The target is a response regulator from Cytophagales: MRTLLIIEDNTDIREGTVELLELAGFRVLSAPEGNTGLELIHKCKPDLVFCDVLMPGLSGYDVLTSIRRTVEFQDLPFYFISALAEPIDERRGLELGAMGYLKKPYTEDDLLNSINREFSSPGQHT

The starting nanobody, numbered sequentially along its chain: QVQLQESGGGLVQAGGSLRLSCAASGNTYSYLRVGWYRQAPGKEREFVAAIGILGETDYADSVKGRFTISRDNAKNTVYLQMNSLKPEDTAVYYCASRRGRYWGQGTQVTVSS

Predicted complex (target, then binder):
Amino acid sequence: MRTLLIIEDNTDIREGTVELLELAGFRVLSAPEGNTGLELIHKCKPDLVFCDVLMPGLSGYDVLTSIRRTVEFQDLPFYFISALAEPIDERRGLELGAMGYLKKPYTEDDLLNSINREFSSPGQHT
Amino acid sequence: QVQLQESGGGLVQAGGSLRLSCAASGNTYSYLRVGWYRQAPGKEREFVAAIGILGETDYADSVKGRFTISRDNAKNTVYLQMNSLKPEDTAVYYCASRRGRYWGQGTQVTVSS
Repeated sequence: MRTLLIIEDNTDIREGTVELLELAGFRVLSAPEGNTGLELIHKCKPDLVFCDVLMPGLSGYDVLTSIRRTVEFQDLPFYFISALAEPIDERRGLELGAMGYLKKPYTEDDLLNSINREFSSPGQHT
Repeated sequence: QVQLQESGGGLVQAGGSLRLSCAASGNTYSYLRVGWYRQAPGKEREFVAAIGILGETDYADSVKGRFTISRDNAKNTVYLQMNSLKPEDTAVYYCASRRGRYWGQGTQVTVSS
């Protein structure tokens, strides 16, 4: 069973996303802000993170920078969730090592496609 | 969709140097942590060095002080500078991204006595 972490300060969005992904068959952890999110990453070592960009305190960029500087999490799949989907903002996240952005509002398919992309078998010579 | 291609291998005398390159095709940022691994005949593949997307490095004890890993994200390329080479460094060298999610084809390094 894959473990997902959702870092999102809006309670309705966070709880709705957790319920949706639990019904899809995942173990889901959630955090209302970046510091708790970092604690859960280190303690629980999720298989993938969805993290809001704009949050009080630590931003999604701060969370991503922290885990990419930690050897254990340099390959942890990390997706931003944001209403800020301009090309320059997406490039900034990708340069820090995000796998992509999900624009708000997102659908169940947006989440599942990102998850499936990361956990499907990669081609070695394709 | 990610392809890795090693280059720079060859035959070198003990004490010599080689620089390996790992060029990647596709999206620059999908490579994240890139590492070098090596496999001598009849032995298991072993870790040599790795570098994260923000430049943090890690080395096997057997190569510390002799090998230097670096990356140029604008060119999608990771380099392994190998100095003070020893016959024990003889192996096929592979680059891999994301701890082995993607592998290159390998390049032979042979260090003669």

All structures and binding changes here are computational predictions, not experimental observations.

The first mutant makes three edits in the binder's CDR1: Y to R at position 29, L to N at position 32 and R to N at position 33. In predicted binding, they make it far inferior to the starting design. Originally, Y29 rests on target L94, L32 sits among target R68, D75, G97 and M99, and R33 hydrogen-bonds to target Q74 and D75. The mutant has no reliable modelled placement, and no single edit can be blamed. The starting design stays.

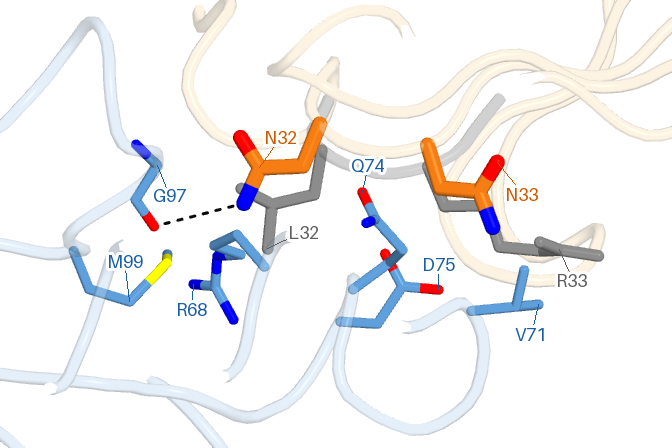
L to N at position 32 and R to N at position 33 (old side chains gray, new orange), with target R68, Q74, D75, G97 and M99 in blue. Here and below, any dashes link polar atoms that lie close in one sampled model; the discussion ignores those that don't recur across predictions.

Following Y to F at position 31, the target is expected to be bound better than by the starting design. Neither ring makes steady contact with the target, and binder L32 loses its contact with target M99, so the contacts do not explain the gain. F31 is carried forward in the best design so far.

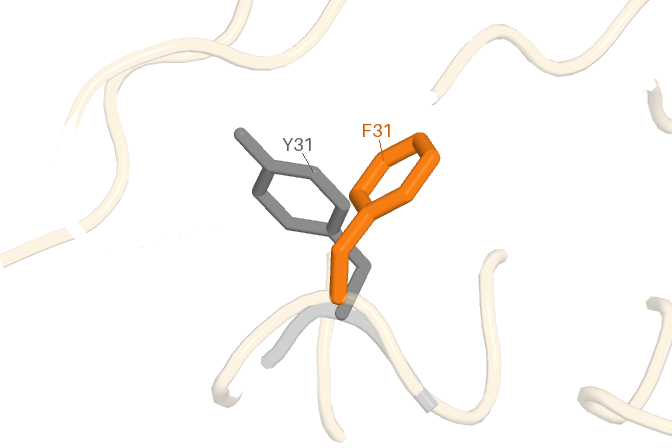
Y to F at position 31, with no target residue close enough to be drawn.

The mutant with R to M at position 33, G to Y at position 52 and I to A at position 53 is predicted to perform far worse than the best design so far. Beforehand, R33 engages target Q74 and D75, while in CDR2, G52 grazes target Q74 and I53 leans on target R68 and L96. No convincing complex emerges afterward. Crowding at 52 or lost packing at 53 could contribute, but the effects cannot be separated.

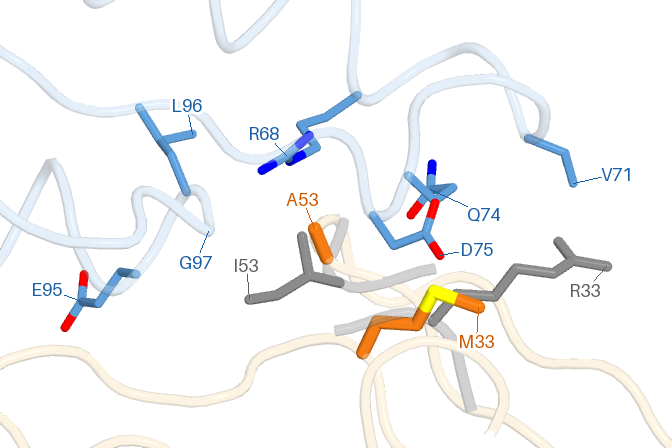
R to M at position 33 and I to A at position 53, near target R68, Q74, D75 and L96.

With Y to Q at position 29 and L to W at position 32, predicted binding weakens sharply. In the best design so far, Y29 covers target L94 and M99, and L32 fits against target D75 and G97. The mutant cannot be placed with confidence. Tryptophan may be too large for the leucine's space, although the accompanying edit leaves this uncertain.

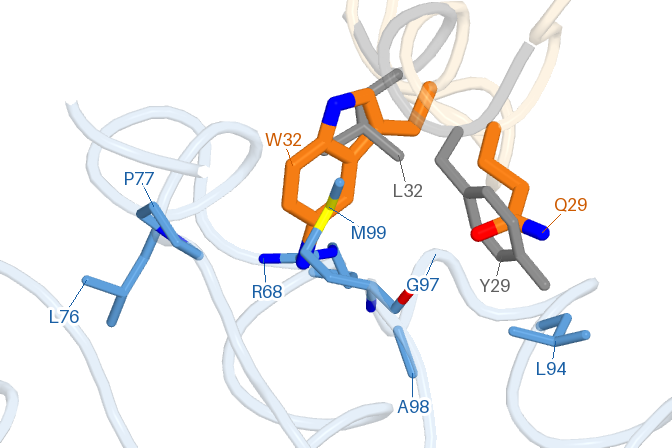
L to W at position 32 and Y to Q at position 29, near target R68, L94, G97 and M99.

In computed binding, G to S at position 52 makes the binder far inferior to the best design so far. G52 only brushes target Q74, yet adding a small side chain leaves no dependable binding arrangement. Glycine fits tight spaces and adopts backbone shapes that other residues resist, and either property may matter here. A residue can be important while making little contact.

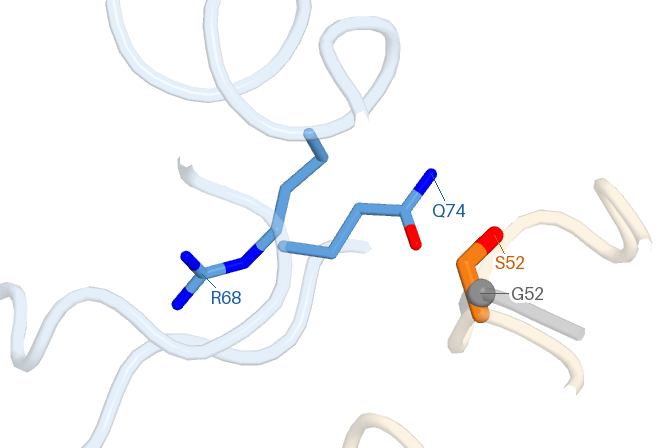
G to S at position 52, beside target R68 and Q74.

After R to N at position 101, the target is predicted to be bound worse than by the best design so far. R101, in CDR3, hydrogen-bonds to the backbone of target E118 and S120 and lies against target P122. N101 keeps only the proline contact. Asparagine can also donate hydrogen bonds, but it is probably too short to reach those backbone groups.

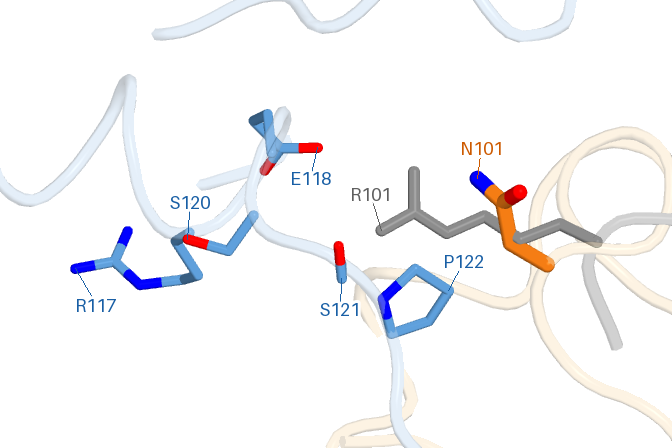
R to N at position 101, near target R117, E118, S120 and P122.

Against the target, the mutant with R to Y at position 33 is computed to perform far worse than the best design so far. R33 lies along target Q74 and hydrogen-bonds to it, with a backbone hydrogen bond to target D75 as well. With tyrosine, the binder finds no trustworthy placement, which suggests that a broad, rigid ring fits this spot poorly.

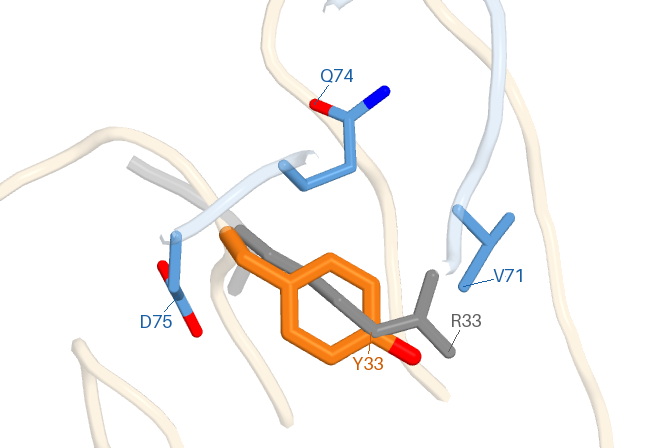
R to Y at position 33, near target V71, Q74 and D75.

With Y to S at position 29 and S to D at position 30, predicted binding improves. Position 29 trades packing against target L94 and M99 for a hydrogen bond to target R117. Position 30, previously without a steady partner, forms a salt bridge to the same arginine. Engaging this positive charge plausibly outweighs the lost packing, which includes binder L32's contact with target D75. Both edits join the best design so far.

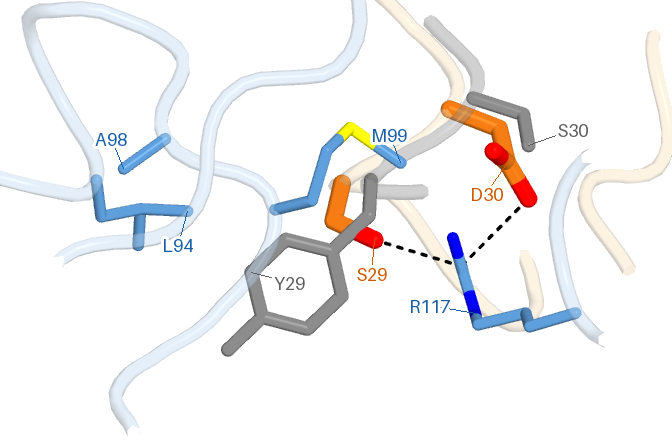
Y to S at position 29 and S to D at position 30, near target L94, M99 and R117.

Together, L to V at position 32 and R to I at position 101 are expected to leave the binder far inferior to the best design so far. L32 touches target G97, and R101 hydrogen-bonds to the backbone of target R117 and E118. The mutant yields no credible complex. Valine has less reach than leucine, and isoleucine's side chain cannot hydrogen-bond, so either edit could be responsible.

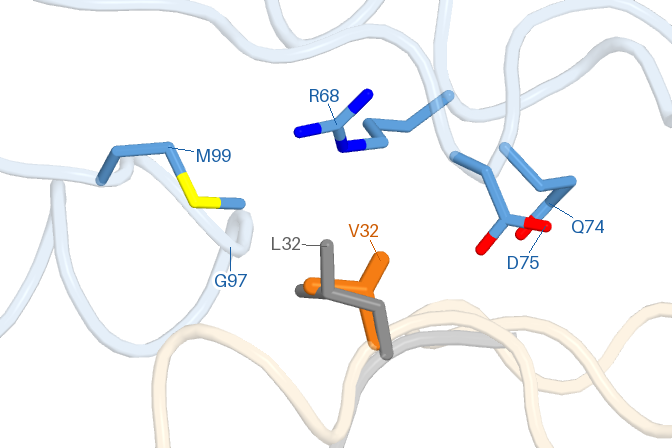
L to V at position 32, near target R68, D75, G97 and M99.

Following N to Y at position 27, S to R at position 29 and D to E at position 58, the target is predicted to be bound better than by the best design so far. Y27 rests against target R117, which N27 only skimmed. R29 gives up the serine's hydrogen bond and restores packing with target L94 and M99, presumably through its long hydrocarbon stem. Position 58 remains at the fringe of target V71. Elsewhere, binder I53 gains contact with target L96, and binder E56 loses a salt bridge to target R69. The added CDR1 packing is a likely explanation, though no edit is isolated. All three are carried forward.

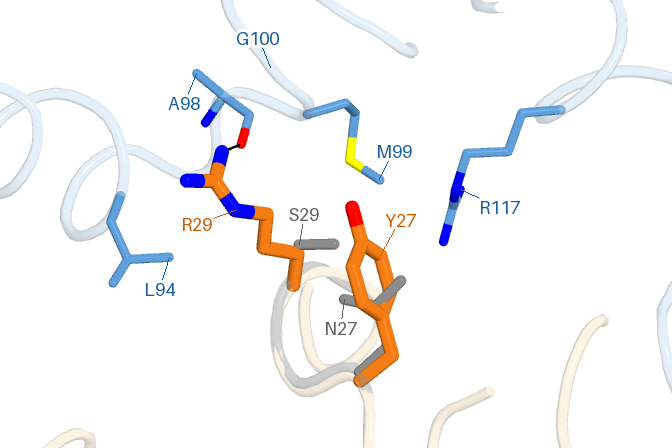
S to R at position 29 and N to Y at position 27, near target L94, M99 and R117.

The mutant combining L to Y at position 32, R to K at position 98 and R to H at position 99 is expected to perform far worse than the best design so far. L32 nestles against target R68, D75 and G97. In CDR3, R98 forms a salt bridge with target E118, while R99 forms one with target D75 and hydrogen-bonds to the backbone of target V71 and E72. The mutant's placement is unresolved. Tyrosine may crowd its site, and the shorter, mostly neutral histidine may fail to replace arginine.

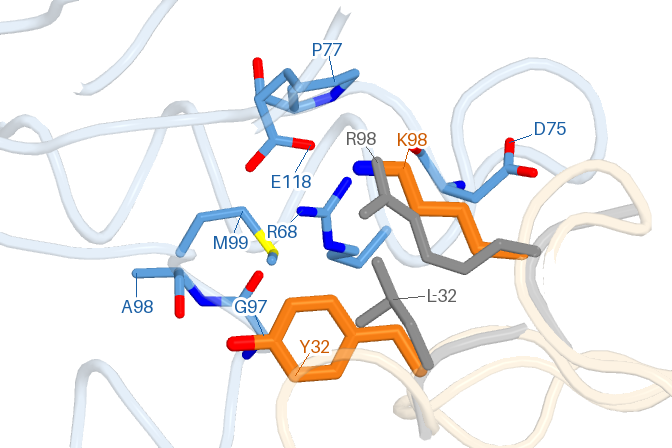
L to Y at position 32 and R to K at position 98, laid onto the earlier design's pose near target R68, D75, G97 and E118.

With L to E at position 32, computed binding falls steeply. The leucine's contacts with target R68, D75 and G97 give way to no reliable arrangement at all. Although target R68 is positive, glutamate would likely be partly buried beside the negative D75. This single edit shows that position 32 is sensitive in its own right.

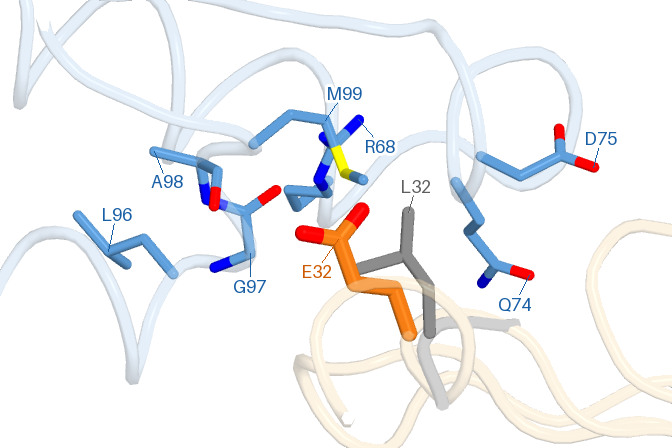
L to E at position 32, laid onto the earlier design's pose near target R68, D75 and G97.

In predicted binding, E to D at position 56 and E to D at position 58 leave the binder on par with the best design so far. Position 56 exchanges packing against target R69 and a backbone hydrogen bond to target Q74 for a salt bridge with R69. D58 settles more fully against target V71. The gains and losses seem to cancel, and neither edit is kept.

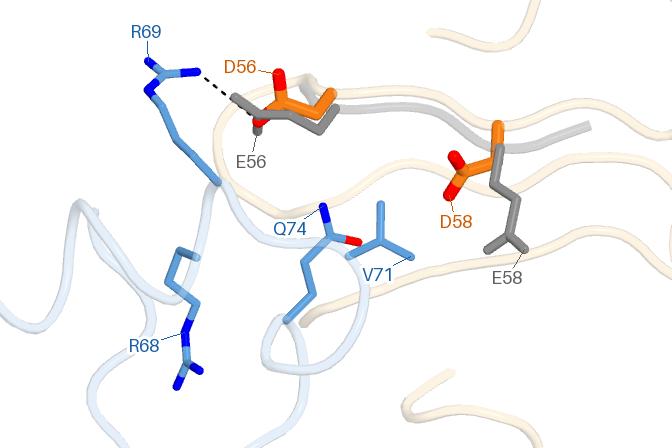
E to D at positions 56 and 58, near target R68, R69, V71 and Q74.

After D to Y at position 30, the target is expected to be bound worse than by the best design so far. Y30 touches target M99 and hydrogen-bonds to the backbone of target R117, but the salt bridge to that arginine disappears. Farther away, binder L54 loses target R69, and binder R99 loses its bonds to target V71 and D75. The new contacts apparently do not repay these losses, so D30 stays.

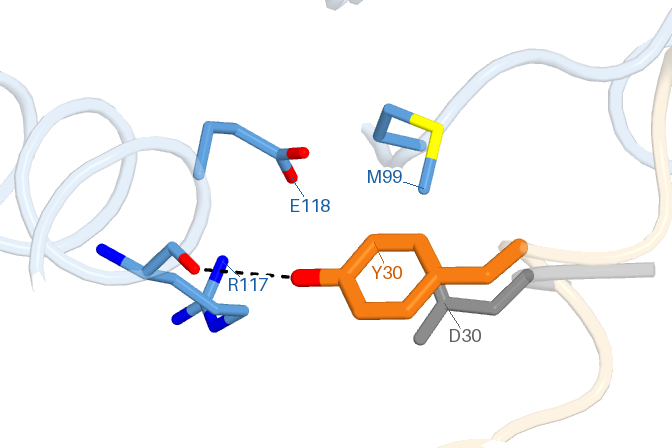
D to Y at position 30, near target M99, R117 and E118.

The mutant with I to S at position 53 and R to G at position 98 is predicted to perform far worse than the best design so far. I53 presses against target R68 and L96. R98 lies on target D75 and pairs with target E118, despite the like charge of target R117 nearby. No well-defined complex remains, plausibly because shrinking both side chains removes support from two loops at once.

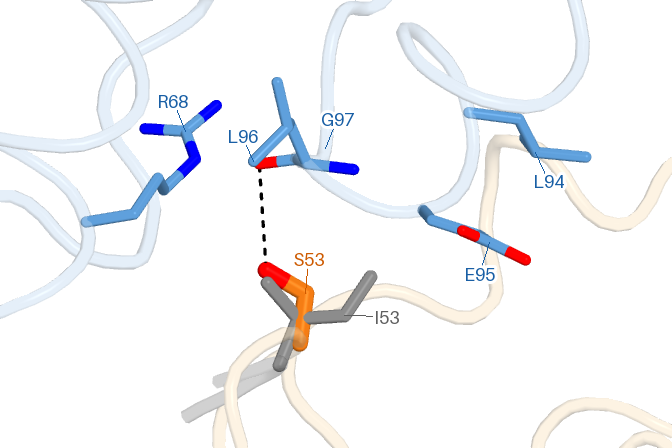
I to S at position 53, near target R68, L96 and G97.

With R to L at position 33 and E to T at position 56, predicted binding holds steady. L33 keeps the packing against target Q74 and D75 without the arginine's hydrogen bond. T56 rests on target Q74, giving up the backbone bond to it and the contact with target R69. Neighbors appear to compensate: binder G52 gains a backbone hydrogen bond to target Q74, and binder R98 gains a salt bridge and a hydrogen bond to target D75 as binder R99 loses its bonds to target V71 and D75. Arginine is thus replaceable at 33 in this setting, but the edits are not kept.

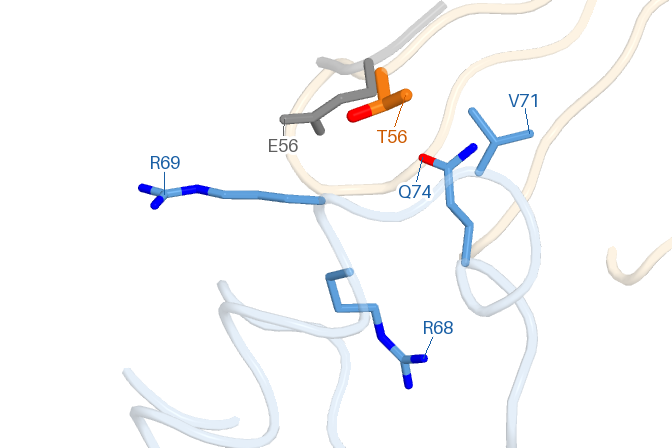
E to T at position 56, near target R68, R69, V71 and Q74.

The best design overall differs from the start by Y27, R29, D30, F31 and E58. It is predicted to bind far better, with a confidently modelled interface.

Its sequence: QVQLQESGGGLVQAGGSLRLSCAASGYTRDFLRVGWYRQAPGKEREFVAAIGILGETEYADSVKGRFTISRDNAKNTVYLQMNSLKPEDTAVYYCASRRGRYWGQGTQVTVSS

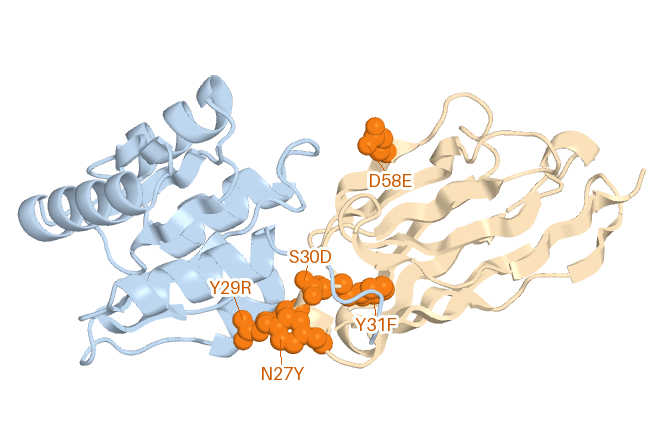
The whole final complex, with the target pale blue, the binder pale orange and side chains that differ from the start as orange spheres.

For this target, the predictions favor aliphatic binder residues L32, I53 and L54 against the surface around target R68, L96 and G97, with glycine at binder position 52. Position 33 seems to need a side chain that lies along target Q74 and D75: arginine serves, as does leucine alongside T56. In CDR3, they favor keeping R98 and R99 to pair with target E118 and D75, and R101 to reach the target backbone at R117 and E118.

In CDR1, the predictions favor an acidic residue at 30 facing target R117, and Y27 and R29 together, covering target R117, L94 and M99. F31 is preferred for reasons the contacts do not reveal, while positions 56 and 58 tolerate the modest changes tried. The predictions argue against a negative charge at 32, tyrosine at 30 or 33, even a small side chain at 52, and a short one at 101. Every mutant that replaces L32 or R98 is predicted to bind far worse, although most of these carry other edits too.